The target was the ferredoxin subunit of a nitrite reductase or ring-hydroxylating dioxygenase from Halobacteria.

Target sequence: MSEKQKHFVTTADELDDGEHVIVDIKEREIAVFNLDGDYYGLLNYCTHQGGPACEGRLTGELTEDEDGELSYERDGEFVCCPWHGWEFDIKSGHNLARSNEYRVPTYEVVEEGGDLYVTL

Starting binder sequence: GRVNAKKFYRTFDGKTVAVVKFRDLVYVIYQGRVYLMDYEKPSNEEVKQFVDENFDYIVEFLKQQ

Here is the predicted structure of the unmutated complex.
């Protein structure tokens, strides 16, 4: 295996809070997200049927407790695959509804001198 | 936080299915899990009418989860 290398994505000024870009690096489509000034990288490949995992809208977590009451948290922290609505946690890659069963790969994103890089 | 959204109930495979519209998205709750159904926003019709007219689609969605 070769050493991990930095691959330029875009400038930090070009990627605003709540936005993402998709870049091709080493034959992988990697989505890079800005969430509240922190940066996250996810593979754009849905674990369901291979759809574009990171090309849908950003969503939060709707949950139901044991009494049937609904709660909504972490708005904008999940990305939805547009094929069948599978949601993935942008910070961890875990599927929302099936967290222990499915995960997309994540990649470290570093900011240096106002530029954003994915390391892989 | 806590949200107030009306649930519309049906039965699939002998178990309860709840359908909820929240923020222009349709969710299906089944066997303790909440699924986002990536269906284009419902028409201007009520959610109950959407469920009544599209329950076969909702069933097929659940079979694929």
């Amino acid at each position: 295996m070769s050493e991990k290398q930095k691959h330029f994505v875009t400038t930090a000024d070009e990627l605003d809070d709540g936005e993402h870009v998709i870049v091709d690096i080493k034959e992988r489509e990697i989505a890079v997200f800005n969430l509240d000034g922190d940066y996250y990288g996810l593979l754009n490949y849905c674990t369901h049927q291979g759809g574009p995992a990171c090309e849908g809208r950003l969503t939060g977590e709707l949950t139901e407790d044991e009494d049937g009451e609904l709660s909504y948290e972490r708005d904008g922290e999940f990305v939805c695959c547009p094929w069948h609505g599978w949601e993935f946690d942008i910070k961890s890659g875990h599927n929302l509804a099936r967290s222990n069963e499915y995960r997309v790969p994540t990649y470290e994103v570093v900011e240096e001198g106002g530029d954003l890089y994915v390391t892989l | 936080g806590r949200v107030n959204a009306k649930k519309f109930y049906r039965t699939f495979d002998g178990k309860t299915v709840a359908v909820v519209k929240f923020r222009d998205l349709v969710y299906v709750i089944y066997q303790g899990r909440v699924y986002l159904m990536d269906y284009e926003k419902p028409s201007n019709e009520e959610v109950k009418q959407f469920v009544d007219e599209n329950f076969d689609y909702i069933v097929e969605f659940l079979k694929q989860q």

All structures and binding outcomes described here were predicted by computation, and none was measured in an assay.

The first mutant combined L36->V with Q65->Y and had lower predicted affinity than the starting binder. The tyrosine kept the glutamine's hydrogen bonds and added packing against target W86 and R98. The shorter valine, however, traded target C80 for G85, and binder R33 lost its salt bridge to target E101. These losses may have outweighed the new aromatic contact, and the starting design remained the incumbent.

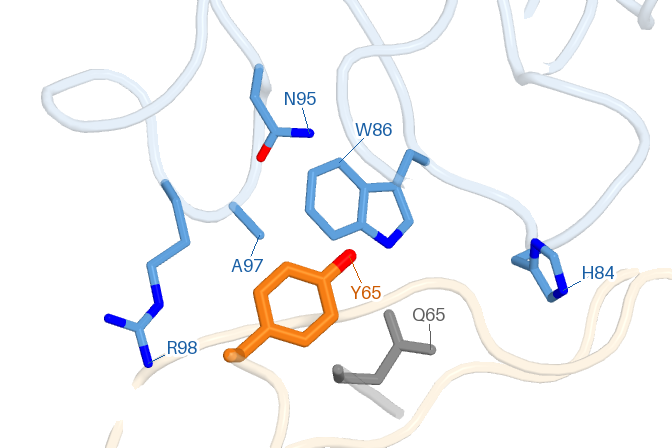
Q65->Y beside target H84, W86, N95, A97 and R98, with the old side chain gray, the new one orange and target residues blue. Here and below, any dashes link polar atoms that lie close in one sampled model; only those that persist from model to model count as bonds in the text.

The pair K21->G and R23->K was expected to enhance affinity, and both edits were carried forward. Binder position 21, in the second strand, had no lasting target contact before or after. The loop lysine at 23 still lay against target Y72 but lacked the arginine's salt bridge to D75, while binder Q64 gained a hydrogen bond to target H84. The local contacts did not explain the gain.

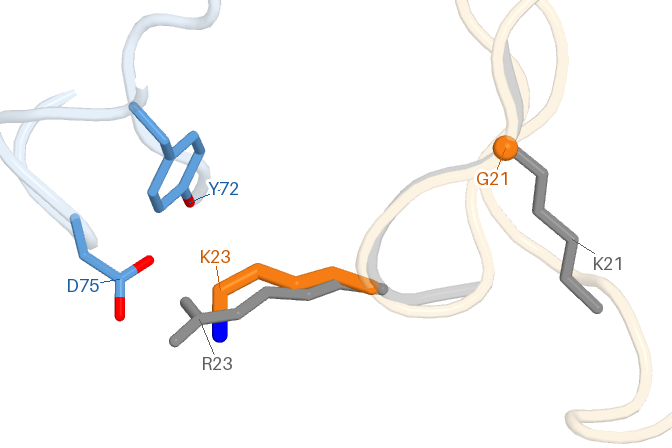
R23->K and K21->G, with target Y72 and D75.

With R33->L and L36->H, the modelled interface deteriorated relative to the new incumbent. The histidine kept the packing on target C80 and E87 and formed hydrogen bonds to E87 and the G85 backbone. Leucine at 33, lacking arginine's reach and charge, gave up target R98 and E101 and only grazed A97. Binder Y39 also left target R57 and C80, so the added polar bonds apparently did not repay the losses.

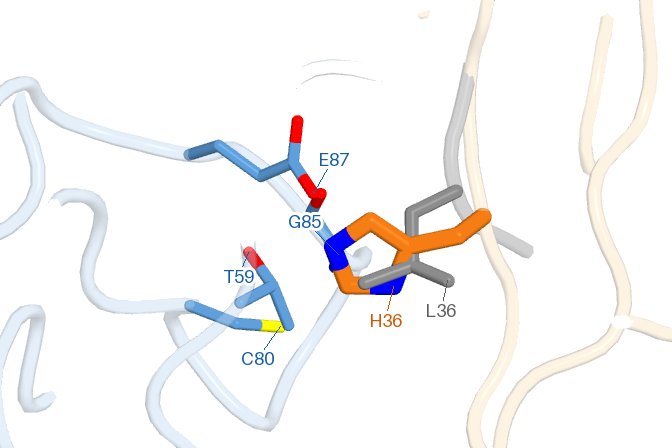
L36->H, with target T59, C80, G85 and E87.

The mutant carrying K7->T and V20->W was expected to be a far weaker binder. It could not be placed reliably on the target. In the incumbent, binder K7 paired with target E64, hydrogen-bonded to the G68 backbone and joined binder V20 in covering target L70. Threonine was probably too short for that role, and tryptophan may have crowded the site, but the effects were not separated.

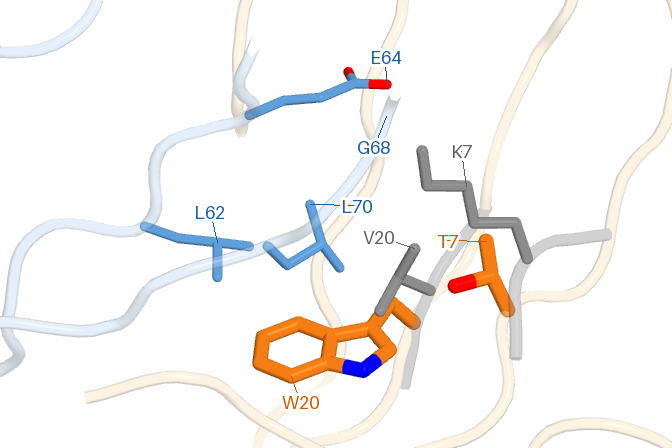
K7->T and V20->W, with target L62, E64, G68 and L70.

Q64->T left predicted affinity about the same and was not kept. At the end of the binder's helix, threonine preserved the backbone hydrogen bond to target H48, which needed no particular side chain, but lost the bond to H84. Neighboring binder Q65 picked up the target H84 backbone, perhaps in compensation.

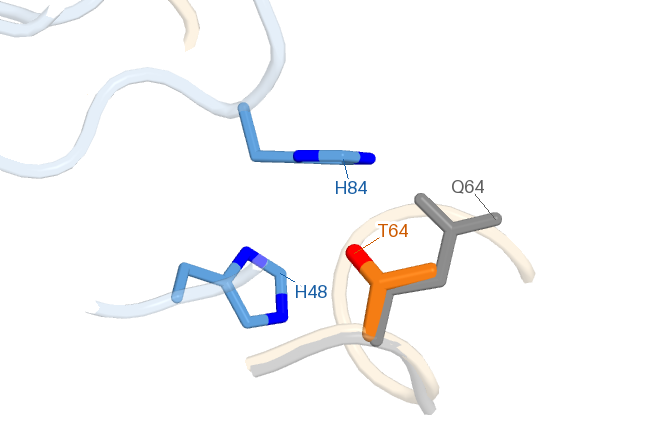
Q64->T, with target H48 and H84.

L25->V and I29->M, both in the third strand, were neither favored nor disfavored by the calculation, and the incumbent stood. Valine still reached target R57, while the flexible methionine shifted from target E64 to L62 and L70. That hydrophobic match looked reasonable, but contacts elsewhere were both gained and lost, with no net benefit.

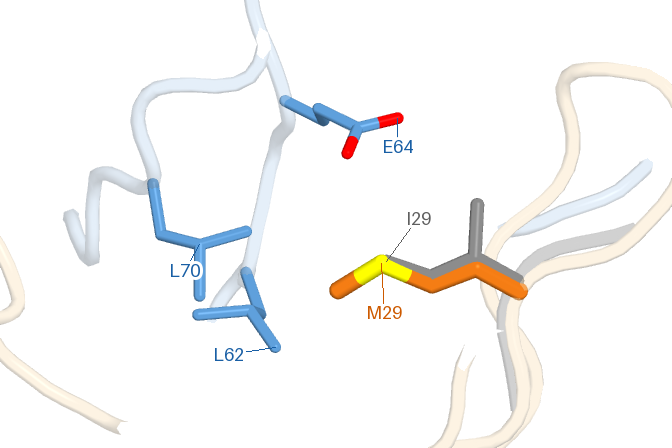
I29->M, with target L62, E64 and L70.

Predicted affinity was much lower with V34->Y and Y35->D. No dependable bound arrangement emerged. In the incumbent's fourth strand, V34 rested on target L62 and T63, and Y35 on target A97. A bulky ring at the first position or a carboxylate facing nonpolar surface at the second could each have disrupted this fit.

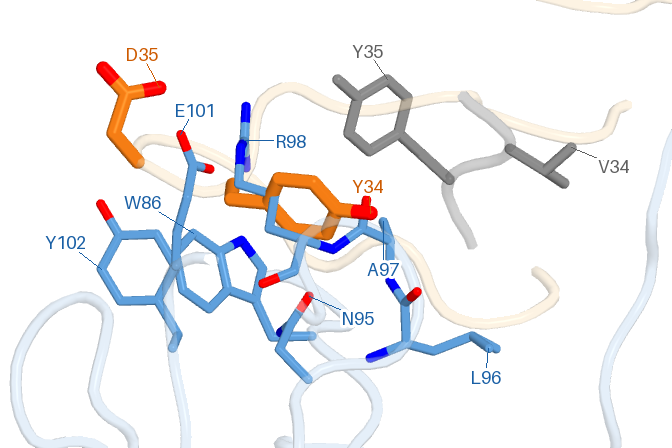
V34->Y and Y35->D laid onto the earlier design's pose, with target residues including W86, A97, R98 and E101.

The single edit Y39->Q was strongly disfavored by the calculation. In the incumbent, this loop tyrosine lay against target R57, C80 and P82, and its backbone hydrogen-bonded to R57. The glutamine mutant had no trustworthy placement, so its contacts could not show whether losing the ring or introducing the amide was responsible.

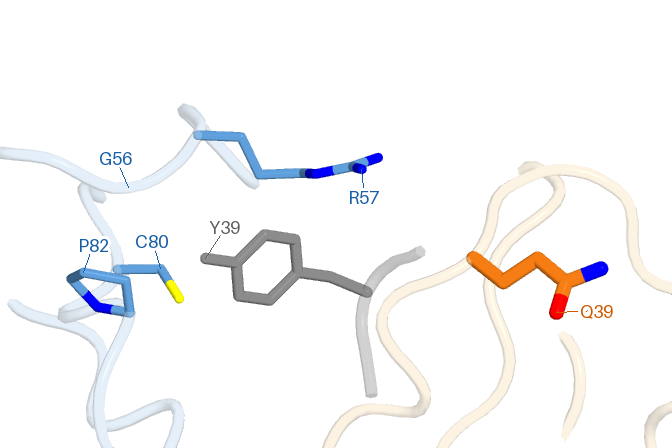
Y39->Q laid onto the earlier design's pose, with target G56, R57, C80 and P82.

R33->K with Y39->I made little difference to predicted affinity, and neither edit was adopted. The lysine lost target R98 and E101 and only brushed A97, and the isoleucine made no persistent contact. Binder D38, however, formed a salt bridge with target R57 and packed against C80, while binder E40 also met R57. The loop's acidic residues seemed able to stand in for the tyrosine.

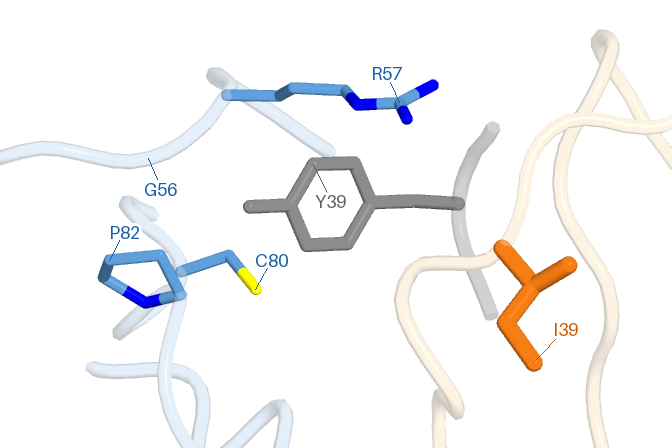
Y39->I, with target G56, R57, C80 and P82.

K23->L was expected to reduce affinity. Leucine touched target Y72 as lysine had, but it removed a positive charge near target D75, and binder Y39 lost its hold on target R57 and C80. A basic side chain may have suited this loop position even without a stable salt bridge.

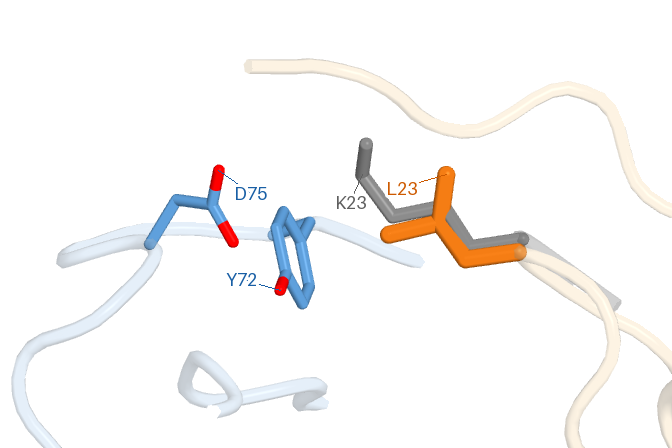
K23->L, with target Y72 and D75.

Combining V34->L with Q49->E gave a mutant expected to be a weaker binder. Leucine met the same target residues as valine, L62 and T63, and binder position 49 on the helix made no steady contact in either form. Binder D38 replaced Y39 as a partner of target R57. Valine's β-branched shape may have suited the strand better, although the added negative charge could also have mattered.

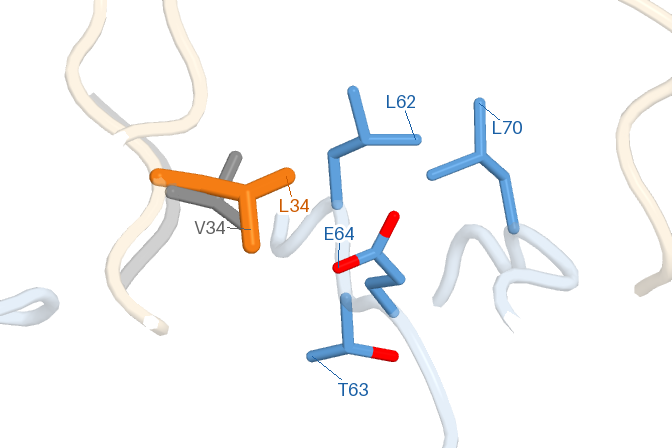
V34->L, with target L62, T63, E64 and L70.

After Y27->H and R33->K, the modelled interface deteriorated sharply. Histidine still contacted target L62, though with a smaller, more polar ring, and lysine again lost target R98 and E101. Binder Y39 and Q64 also lost contacts. Because R33->K had been tolerated alongside Y39->I, suspicion fell on Y27->H, but that edit was never tested alone.

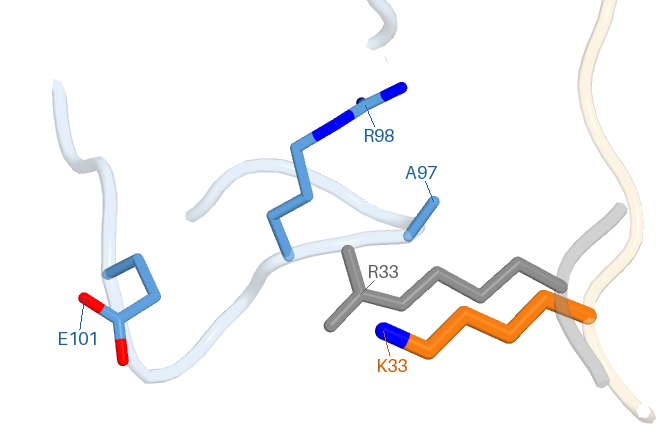
R33->K, with target A97, R98 and E101.

The edits V20->M and L25->Q were expected to reduce affinity greatly. Methionine kept contact with target L70 and glutamine with target R57, while binder Y39 slipped off target C80 and P82. These modest changes did not account for so large a drop. Possibly these strand positions needed branched nonpolar side chains to hold their shape.

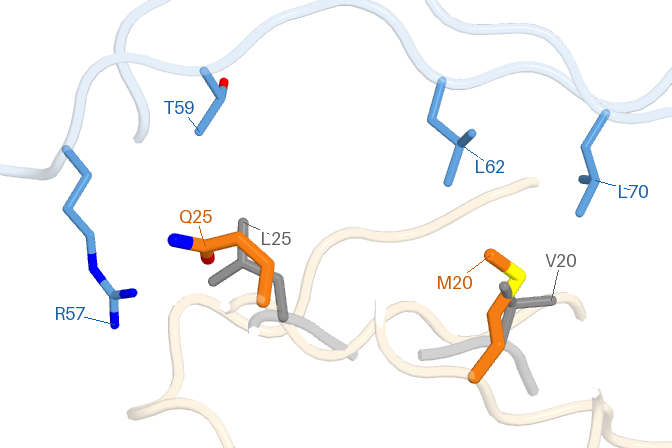
V20->M and L25->Q, with target R57, T59, L62 and L70.

V3->F together with R33->D lowered predicted affinity. Phenylalanine retained the backbone pairing with target L70 and the packing along L70, S71 and Y72, and it also reached L62. Aspartate at 33 had no lasting contact and reversed the charge that had paired with target E101. Binder Y39 lost contacts too, so any benefit from the larger ring was hidden.

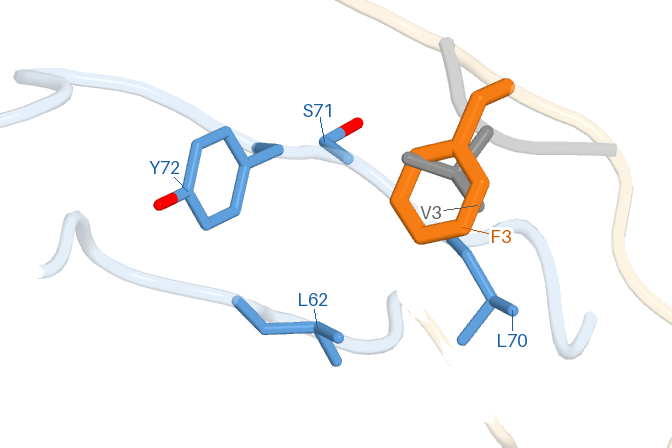
V3->F, with target L62, L70, S71 and Y72.

K23->Y was disfavored by the calculation. An aromatic side chain might have stacked on target Y72, but this one made only glancing contact. A new salt bridge between binder D24 and target R57 did not rescue the mutant. As with leucine, the result suggested that a long, positively charged side chain fitted here better than a neutral, hydrophobic one.

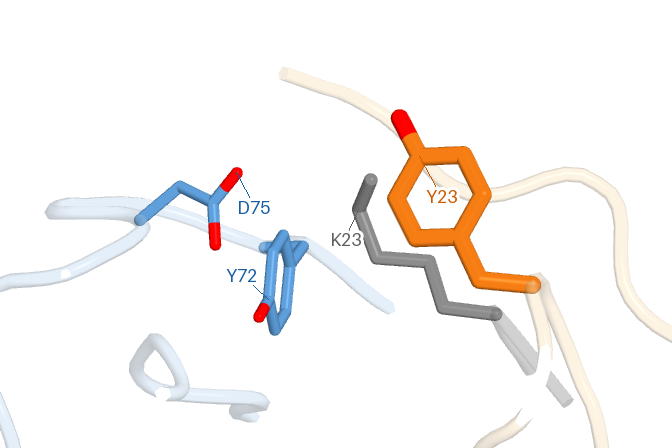
K23->Y, with target Y72 and D75.

With Y39->R, predicted affinity was essentially unchanged, and the incumbent was retained. Arginine found no stable partner, but binder D38 again paired with target R57. The tyrosine's contacts thus appeared replaceable, and loss of the ring alone could not explain the earlier glutamine result.

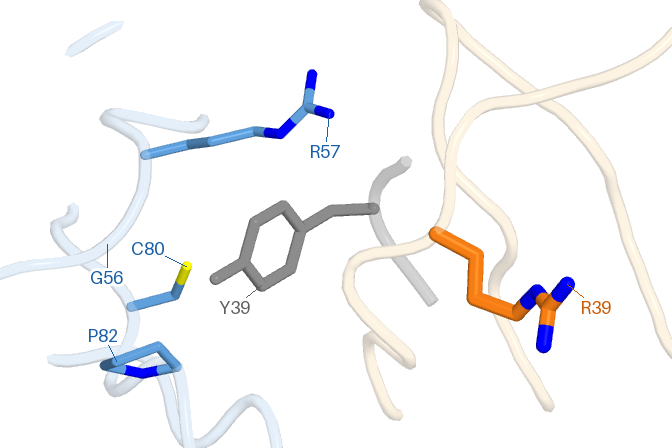
Y39->R, with target G56, R57, C80 and P82.

The mutant with F22->P and R33->M was expected to bind far more weakly. Its position on the target could not be modelled with confidence. Proline removed the ring that had lain on target Y72 and, lacking a backbone amide hydrogen, probably disturbed the binder's second strand. Methionine also removed the charge facing target E101, so neither edit could be blamed alone.

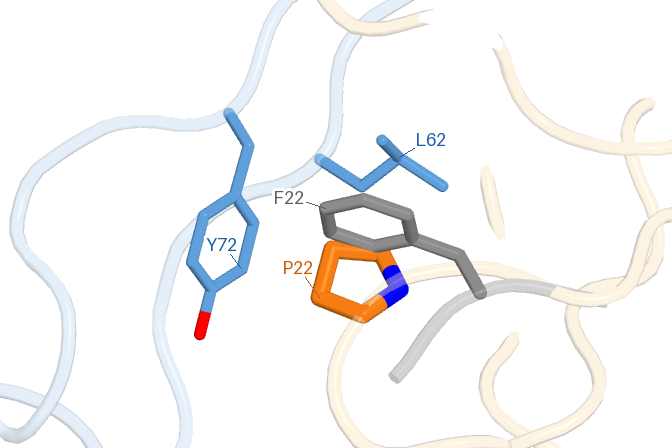
F22->P, with target L62 and Y72.

With Q31->E and Q65->W, the modelled interface improved, and this mutant became the incumbent. Binder position 31, in a loop, had no regular contact either way. The terminal tryptophan gave up glutamine's hydrogen bond to target W86 but spread across W86, N95, A97 and R98, keeping the backbone bond to R98. The broad indole plausibly drove the gain, although the edits were not separated. Meanwhile, binder Q64 lost its backbone bond to target H48, and binder Y39 largely disengaged.

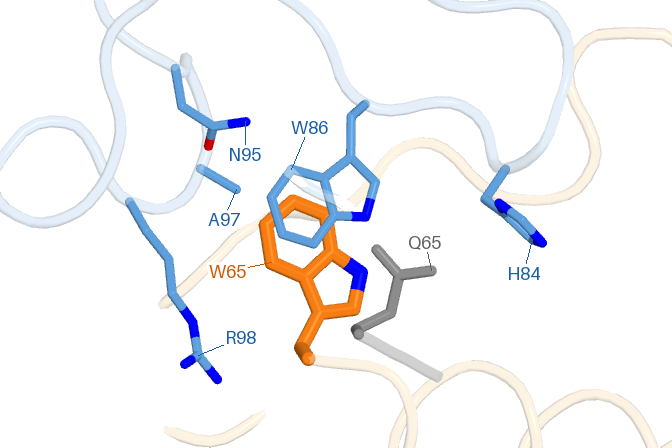
Q65->W, with target H84, W86, N95, A97 and R98.

Y39->I, made alone on this incumbent, gave higher predicted affinity and was kept. The tyrosine had by now only skimmed target R57, and isoleucine made no steady contact. The gains lay elsewhere: binder D38 formed a salt bridge with target R57 and packed on C80, and binder F22 reached target L62. Removing an underused ring may have let the loop settle.

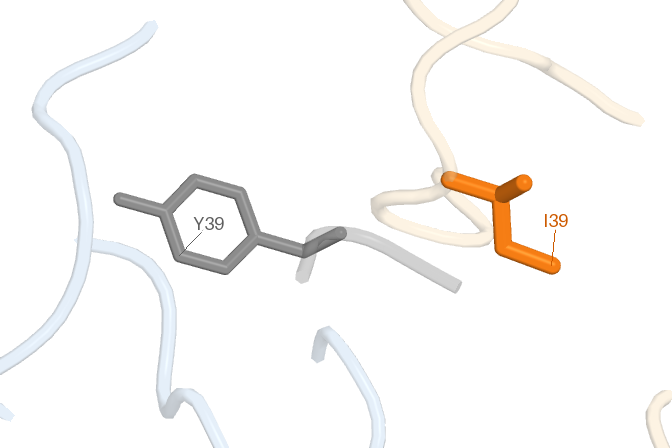
Y39->I, with the old binder laid onto the new pose and no target residue close enough to be drawn.

The best design overall carried K21->G, R23->K, Q31->E, Y39->I and Q65->W. It was expected to be a far stronger binder than the starting design, and its interface was modelled with confidence.

Final binder sequence: GRVNAKKFYRTFDGKTVAVVGFKDLVYVIYEGRVYLMDIEKPSNEEVKQFVDENFDYIVEFLKQW

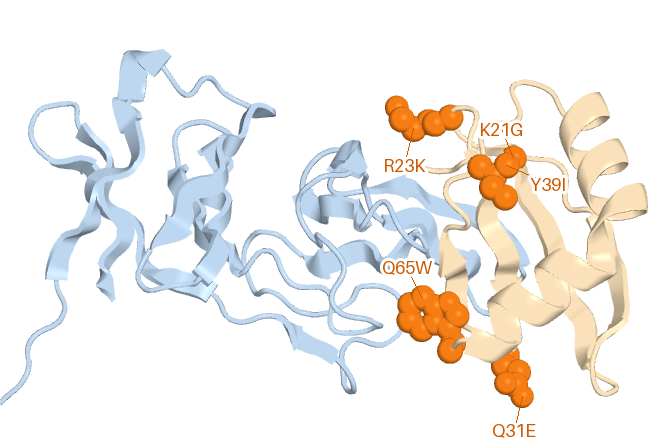
The whole final complex, with the target pale blue, the binder pale orange and side chains that differ from the start as orange spheres.

The predictions favored a binder that paired its G1 and V3 backbone with target Y72 and L70 and covered the surface around target L62, L70 and Y72 with nonpolar groups. These were branched aliphatic side chains at binder positions 3, 20 and 34 and aromatic rings at 22 and 27. Binder L25, Y35 and L36 extended the packing to target R57, A97 and C80, and a terminal tryptophan covered the patch around target W86, R98 and Y102.

Around this packing, the favored design placed binder K7 against target E64, a lysine at 23 beside target Y72, and the long arginine at 33 against target A97 and R98. Acidic binder D38 and E40 paired with target R57, and binder Q64 hydrogen-bonded to target H48. Position 39 needed no contact of its own, although glutamine there was strongly disfavored.

The calculations also argued against leucine or tyrosine at binder position 23. Less certainly, because the edits came in pairs, they argued against shortening K7, enlarging V20 or V34, placing proline at 22, or making positions 25, 27 and 35 more polar.